Side-chain swaps in a minibinder against protease inhibitor Inh

A phenylalanine projects from a strand of the target, protease inhibitor Inh from Hyphomicrobium, and meets the fourth helix of a 66-residue minibinder. The structures here are modeled, so read every effect on binding as a prediction rather than a measurement.

Target sequence: MVRTAVSQMLRAVAAGGFALAVGVSCVNVSSANAEPASLTGSWSGNGSISFSSGSKERARCRARFAKTGASSYAMSATCATPSAKVDQSATLYKSGANSYTGSFFNQQYNTGGSIRITVSGRTQSVRLSGEAGSAIFKLRKL

Starting binder: DLTIKEKLEQLSPEELEQLRRKFFAFFKRNFGGPPPKTNEEFLEAVDGISERQFYVFAFFSFFINN

The two are predicted to dock like this:
């Protein structure tokens, strides 16, 4: 219930009262309030995983992102390395005009990690950081 | 050289349970059946997995959200 109230407040701020007023006044506006780079869609690319053990592997990933709220996105991805093919998912939140972050702490498993994505046009840089290792990916929108 | 299964068999039951739980979301997403509910089922699920495969699975398991 408390989380729902916070979500409603965020939606009200983003619900277009601001955008509607600005939109009417900005007939030719393609300027500072241009749409942020969109994470939504399908992406593919390559990266490198550096495990905490010191080992490294290259990976190829295909990922899909779907908007699930005013500032939230669901990711699903399939990645392949020489050793394995895995499916994964994550939740991401917009943290800036071109930035998205996902972080979690699972009290049941006492574990956590972070995902940071920066979108630039049709490319994105992904940084993963956690106890099991780190990774960097570069993806291009399909 | 010990297999991943053999190394995991050296863990206490509590340590193995904690590790098994870290893999719940991964098993749910990557395998067609329910996640292993016991340490014995978990050991059977990792039977035959190479060390490199295990590291890949562990890395992605710790980033998967439910």

That phenylalanine is target F51. Binder helix 4 also covers nearby target residues I49, A84, V86 and L128, while helix 2 runs alongside target residues 86 to 89. Each mutant is made from the current lead and compared with it, beginning with the starting binder.

1. Once K37E and V56T are made, the predicted interaction with the target weakens. Binder K37 sits in a loop with no steady target contact, whereas V56 in helix 4 rests against target F51 and A84. Threonine may be unwelcome because it puts a hydroxyl in that nonpolar spot, but the mutant cannot be placed reliably and the swaps are not separated.

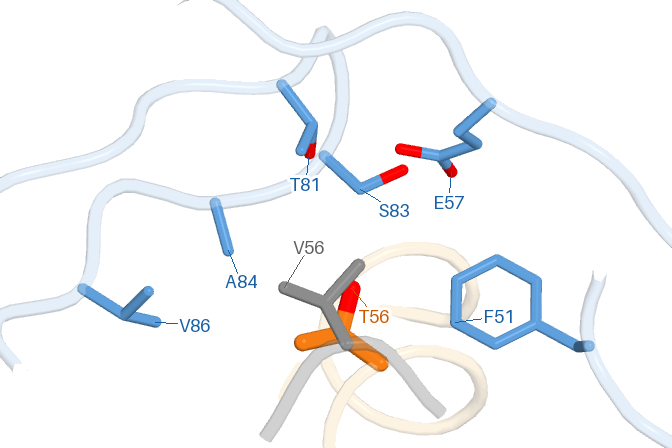
V56T laid onto the earlier pose near target F51 and A84, with the old side chain gray, the new one orange and target residues blue. Throughout, dashed lines are the polar contacts of just the one model drawn; the discussion ignores those that don't recur across predictions.

2. R21N with F60M yields what is predicted to be a looser binder. Binder R21 in helix 2 only grazes target Q108 and Y109, while F60 in helix 4 nestles among target I49, C79, V86 and Q88. Flexible methionine plausibly fills that space less well than a ring, though the new geometry is uncertain and R21N may contribute.

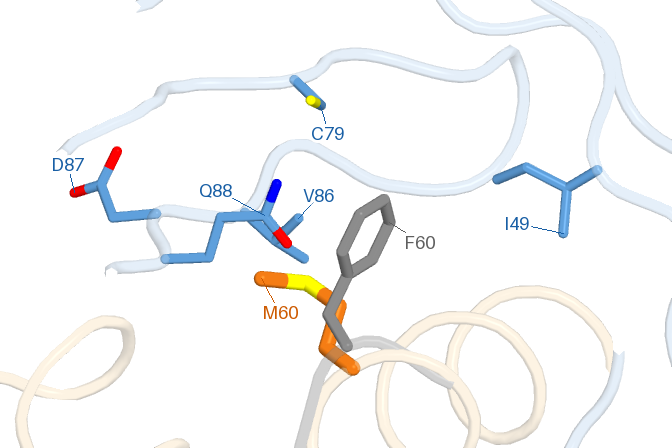
F60M overlaid on the earlier pose, among target I49, C79, V86 and Q88.

3. For the F57Q mutant, binding is expected to decrease relative to the current lead. Binder F57 in helix 4 covers target A84 and V86. The glutamine's contacts are unresolved, but a polar amide is probably a poor partner for those hydrocarbon side chains.

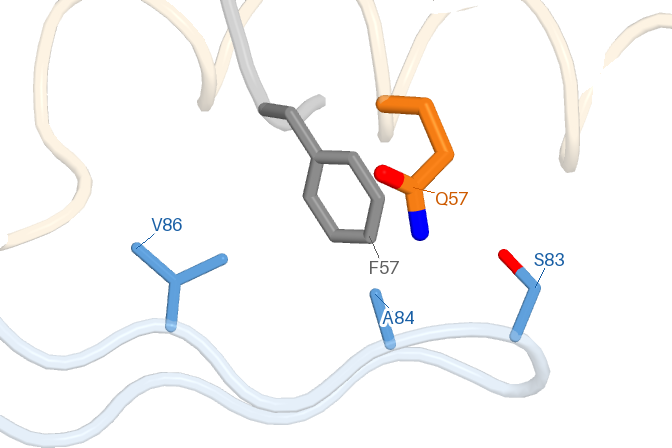
F57Q beside target S83, A84 and V86.

4. The binder bearing F59L and F62Y is predicted to engage the target less tightly than the current lead. In helix 4, F59 lies among target I49, F51, L128 and residues 132 to 135, while F62 touches target A132. Leucine could underfill the F59 pocket, although without a dependable structure the added hydroxyl at 62 remains a suspect too.

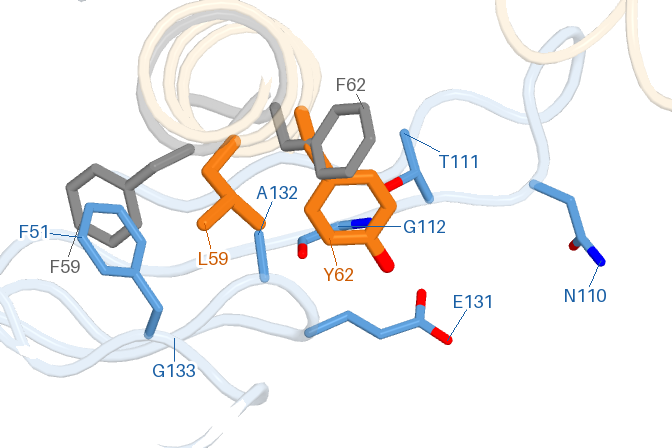
F59L and F62Y on the earlier pose, with target F51, E131, A132 and G133.

5. With E15Q and F62D in place, the modeled interaction is undermined. Binder E15 in helix 2 has no lasting target contact in the lead. Aspartate at 62 replaces a ring against target A132 with a charge that may be costly to shield from water, but the mutant's placement is unclear and neither swap is tested alone.

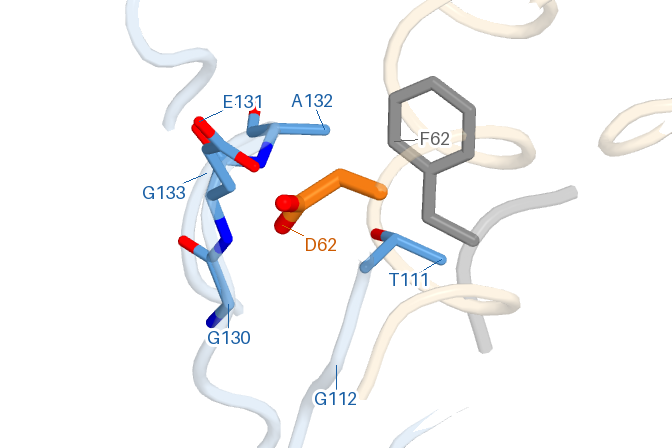
F62D on the earlier pose, near target G130, E131 and A132.

6. Y55F yields a binder computed to be about equivalent to the current lead, and is not kept. Binder Y55 in helix 4 leans on target F51. The mutant has no trustworthy pose, but the tie suggests that the ring matters more here than its hydroxyl.

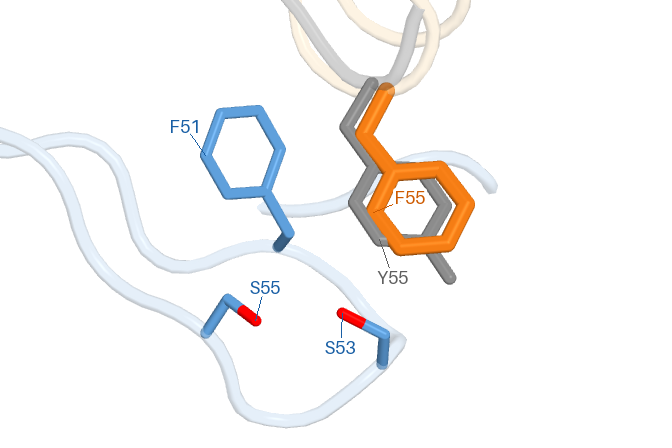
Y55F on the earlier pose, beside target F51, S53 and S55.

7. For R21F with F59E, binding is expected to fall. Binder R21 has only a glancing contact to lose, whereas F59E puts a carboxylate where a ring met target I49, F51 and L128. Burying that charge is a likely penalty, though the swaps come together and the resulting contacts are unknown.

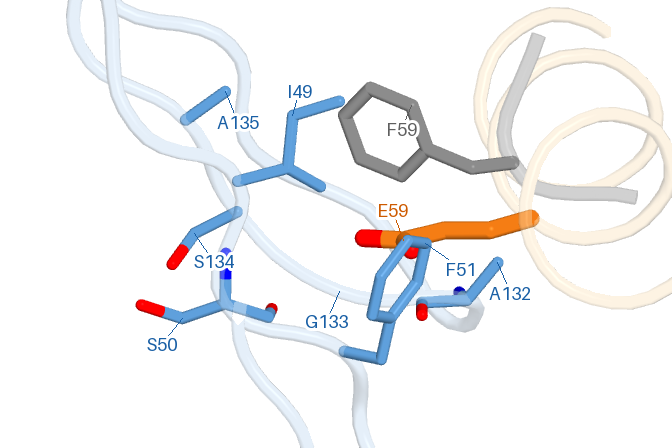
F59E on the earlier pose, among target I49, F51 and A132 through A135.

8. The binder bearing F26L is predicted to hold the target about as tightly as the current lead, which stays. Binder F26 in helix 2 rests on target V86, which leucine scarcely reaches. Nearby, binder R29 trades its contacts with target Q88 for a salt bridge to D87, and binder N30 leaves target V86 and gains a hydrogen bond to the K85 backbone. These changes may offset one another.

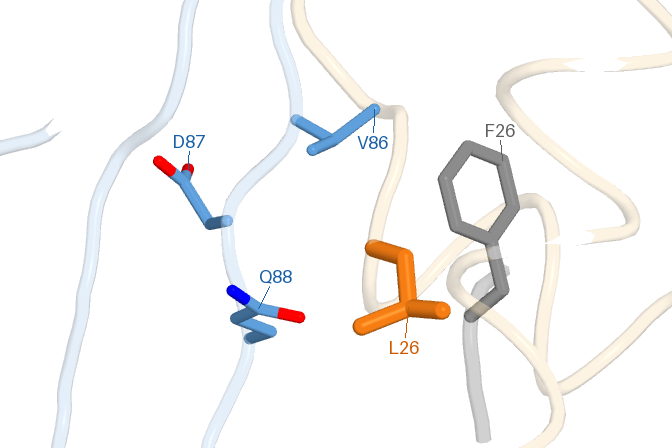
F26L next to target V86, D87 and Q88.

9. Once A58L is made, the predicted interaction strengthens, and this mutant becomes the current lead. Binder A58 in helix 4 only brushes target A132, while the longer leucine reaches M9 on a target helix. Added hydrophobic burial is a reasonable explanation. The pose also shifts: binder F26 gains target A84, binder R29 forms a salt bridge with target D87, and binder K22 leaves target Y109.

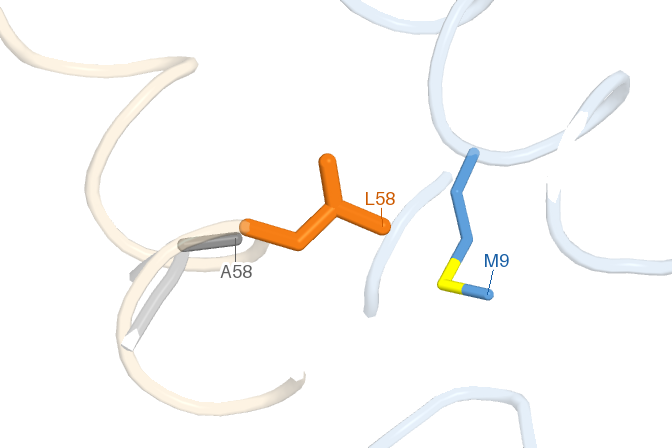
A58L beside target M9, with the old binder laid onto the new pose.

10. K7L with R52S gives a far looser binder in the prediction. Binder K7 in helix 1 touches target V6. R52 in helix 4 lies against target F51 and S83, hydrogen bonds to the target K56 backbone and forms a salt bridge with target E57. Serine is probably too short to do the same, but no reliable pose confirms this, and K7L may share the blame.

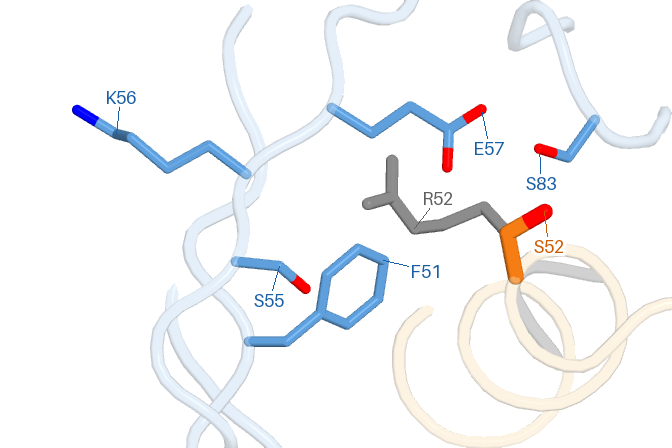
R52S on the earlier pose, with target F51, K56, E57 and S83.

11. For K7Q with R52H, binding is expected to drop sharply. The same contacts with target V6 and E57 are at stake, and the new ones cannot be assigned. Histidine's rigid ring may present its donor poorly to E57. Since this mutant and the previous one both replace binder K7, neither isolates position 52.

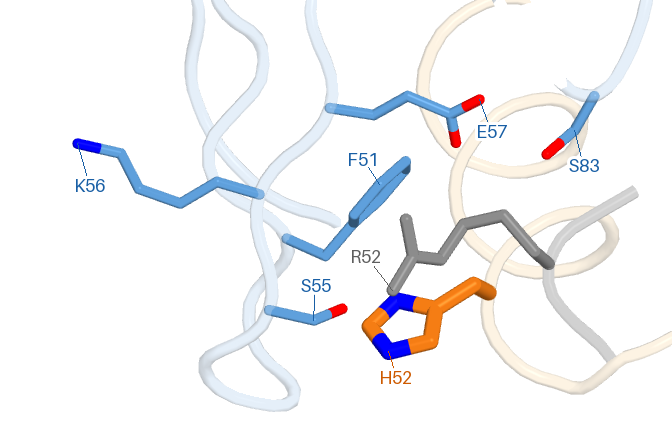
R52H on the earlier pose, near target F51, K56 and E57.

12. The binder bearing Y55F and F62Q is predicted to engage the target more tightly, and both swaps carry forward. Binder F55 keeps target F51 but loses the tyrosine's contact with target M9. Binder Q62 gives up target A12, lies against G130 and A132, and hydrogen bonds to the backbone of E131 and A132. A neutral amide can donate to backbone carbonyls, which phenylalanine and aspartate cannot. The earlier Y55F tie points toward F62Q as the cause, although the background differs and the pose shifts again.

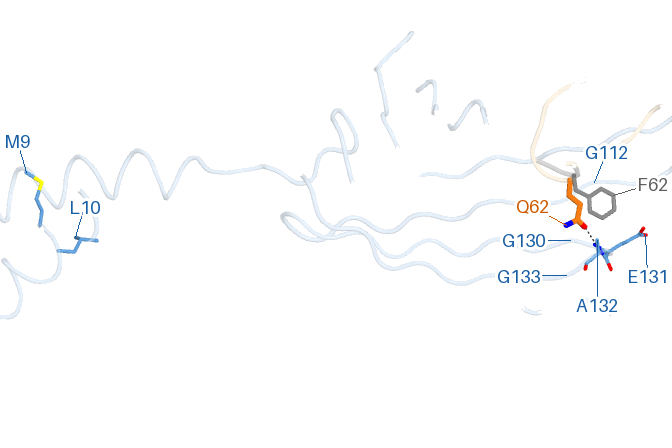
F62Q alongside target G130, E131 and A132.

13. Once F60Y is made, the computed interaction is severely weakened. The binder's F60 ring sits among target I49, C79, V86 and Q88. The mutant cannot be positioned with confidence, but the only addition is a hydroxyl, suggesting that this largely nonpolar pocket lacks the room or a partner for it.

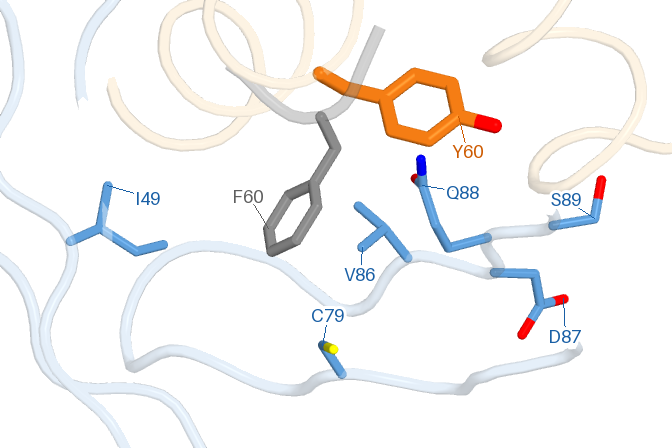
F60Y on the earlier pose, among target I49, C79, V86 and Q88.

14. Q18A with F59W yields a binder modeled as much looser. Binder Q18 in helix 2 contacts target Y109, and F59 occupies the pocket lined by target I49, F51 and L128. Tryptophan may be too bulky there, while alanine may forfeit the Y109 contact. No dependable structure distinguishes these possibilities.

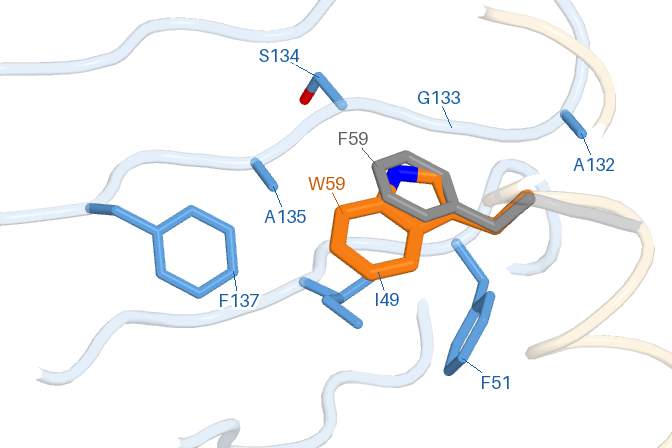
F59W on the earlier pose, near target I49, F51, A135 and F137.

15. For R52N with F55Y, binding is expected to increase, making this the current lead. Binder N52 replaces arginine's salt bridge to target E57 with a hydrogen bond, so a positive charge appears unnecessary. The restored Y55 touches target S53 as well as F51. The pose shifts, and binder R29 regains the salt bridge to target D87 that it lost in mutant 12. The credit belongs to the pair of swaps.

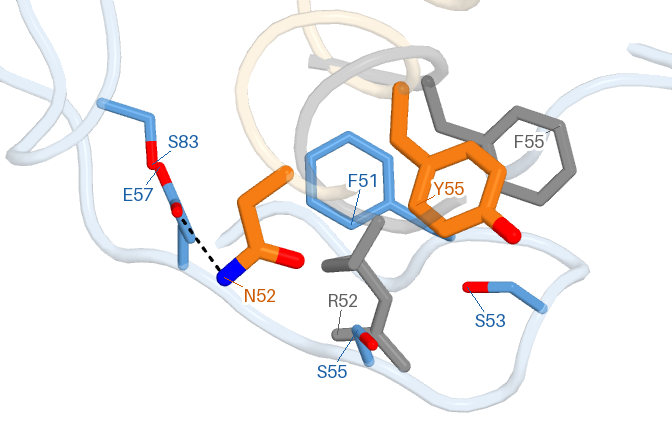
R52N and F55Y near target F51, S53 and E57, with the old binder laid onto the new pose.

16. The binder bearing L8F is predicted to grip the target far less tightly than the current lead. Either side chain at this helix 1 position contacts target L10, so the local contacts do not explain the drop. Elsewhere, binder N52 loses its hold on target E57, hinting that the larger ring disturbs the fit at a distance.

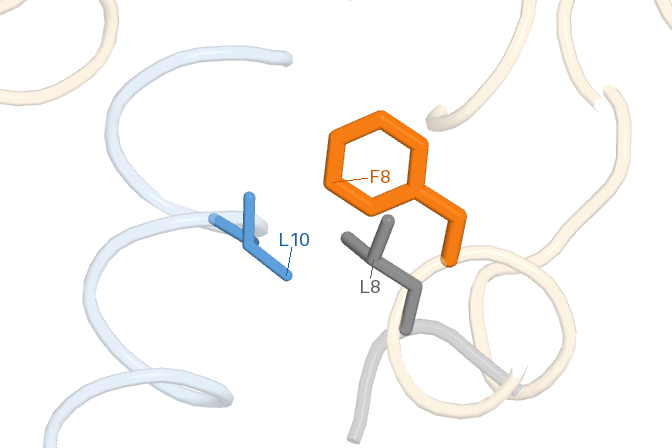
L8F against target L10.

17. With L58G and F60Y made, the predicted interaction is greatly undermined. In the lead, binder L58 spans target M9, L10, V13 and A132. Glycine removes that side chain and may loosen the helix, though the mutant's pose is uncertain. F60Y was already very damaging alone, so the cost of L58G cannot be separated out.

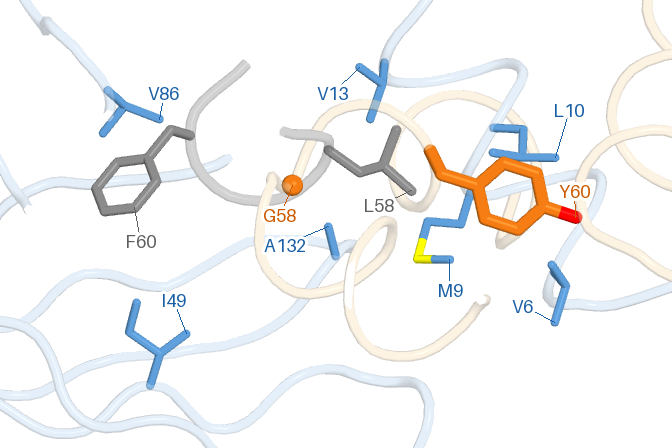
L58G and F60Y on the earlier pose, with target M9, L10, V13, I49 and V86.

The best design overall is mutant 15, which differs from the start by R52N, A58L and F62Q. It is predicted to bind far better than the start, and its interface is modeled with confidence.

Final binder: DLTIKEKLEQLSPEELEQLRRKFFAFFKRNFGGPPPKTNEEFLEAVDGISENQFYVFLFFSQFINN

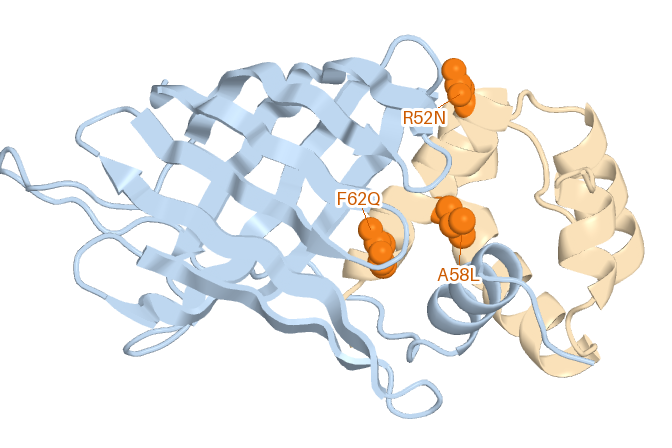
The whole final complex, with the target pale blue, the binder pale orange and side chains that differ from the start as orange spheres.

The predictions favor a hydrophobic face on binder helix 4: phenylalanine at 59 and 60 for the pockets around target I49, nonpolar residues at 56 and 57, an aromatic ring at 55 against target F51, and leucine at 58 reaching the target helix. At the edges they favor neutral amides, with N52 hydrogen bonding to target E57 and Q62 to the target backbone at E131 and A132, though each arrived with a second swap. Binder position 26 accepted leucine or phenylalanine in the starting background.

The clearest things to avoid in the binder are tyrosine at 60, glutamine at 57 and phenylalanine at 8. Paired swaps also argue, less directly, against resizing or charging F59, putting aspartate at 62, or replacing K7 alongside serine or histidine at 52.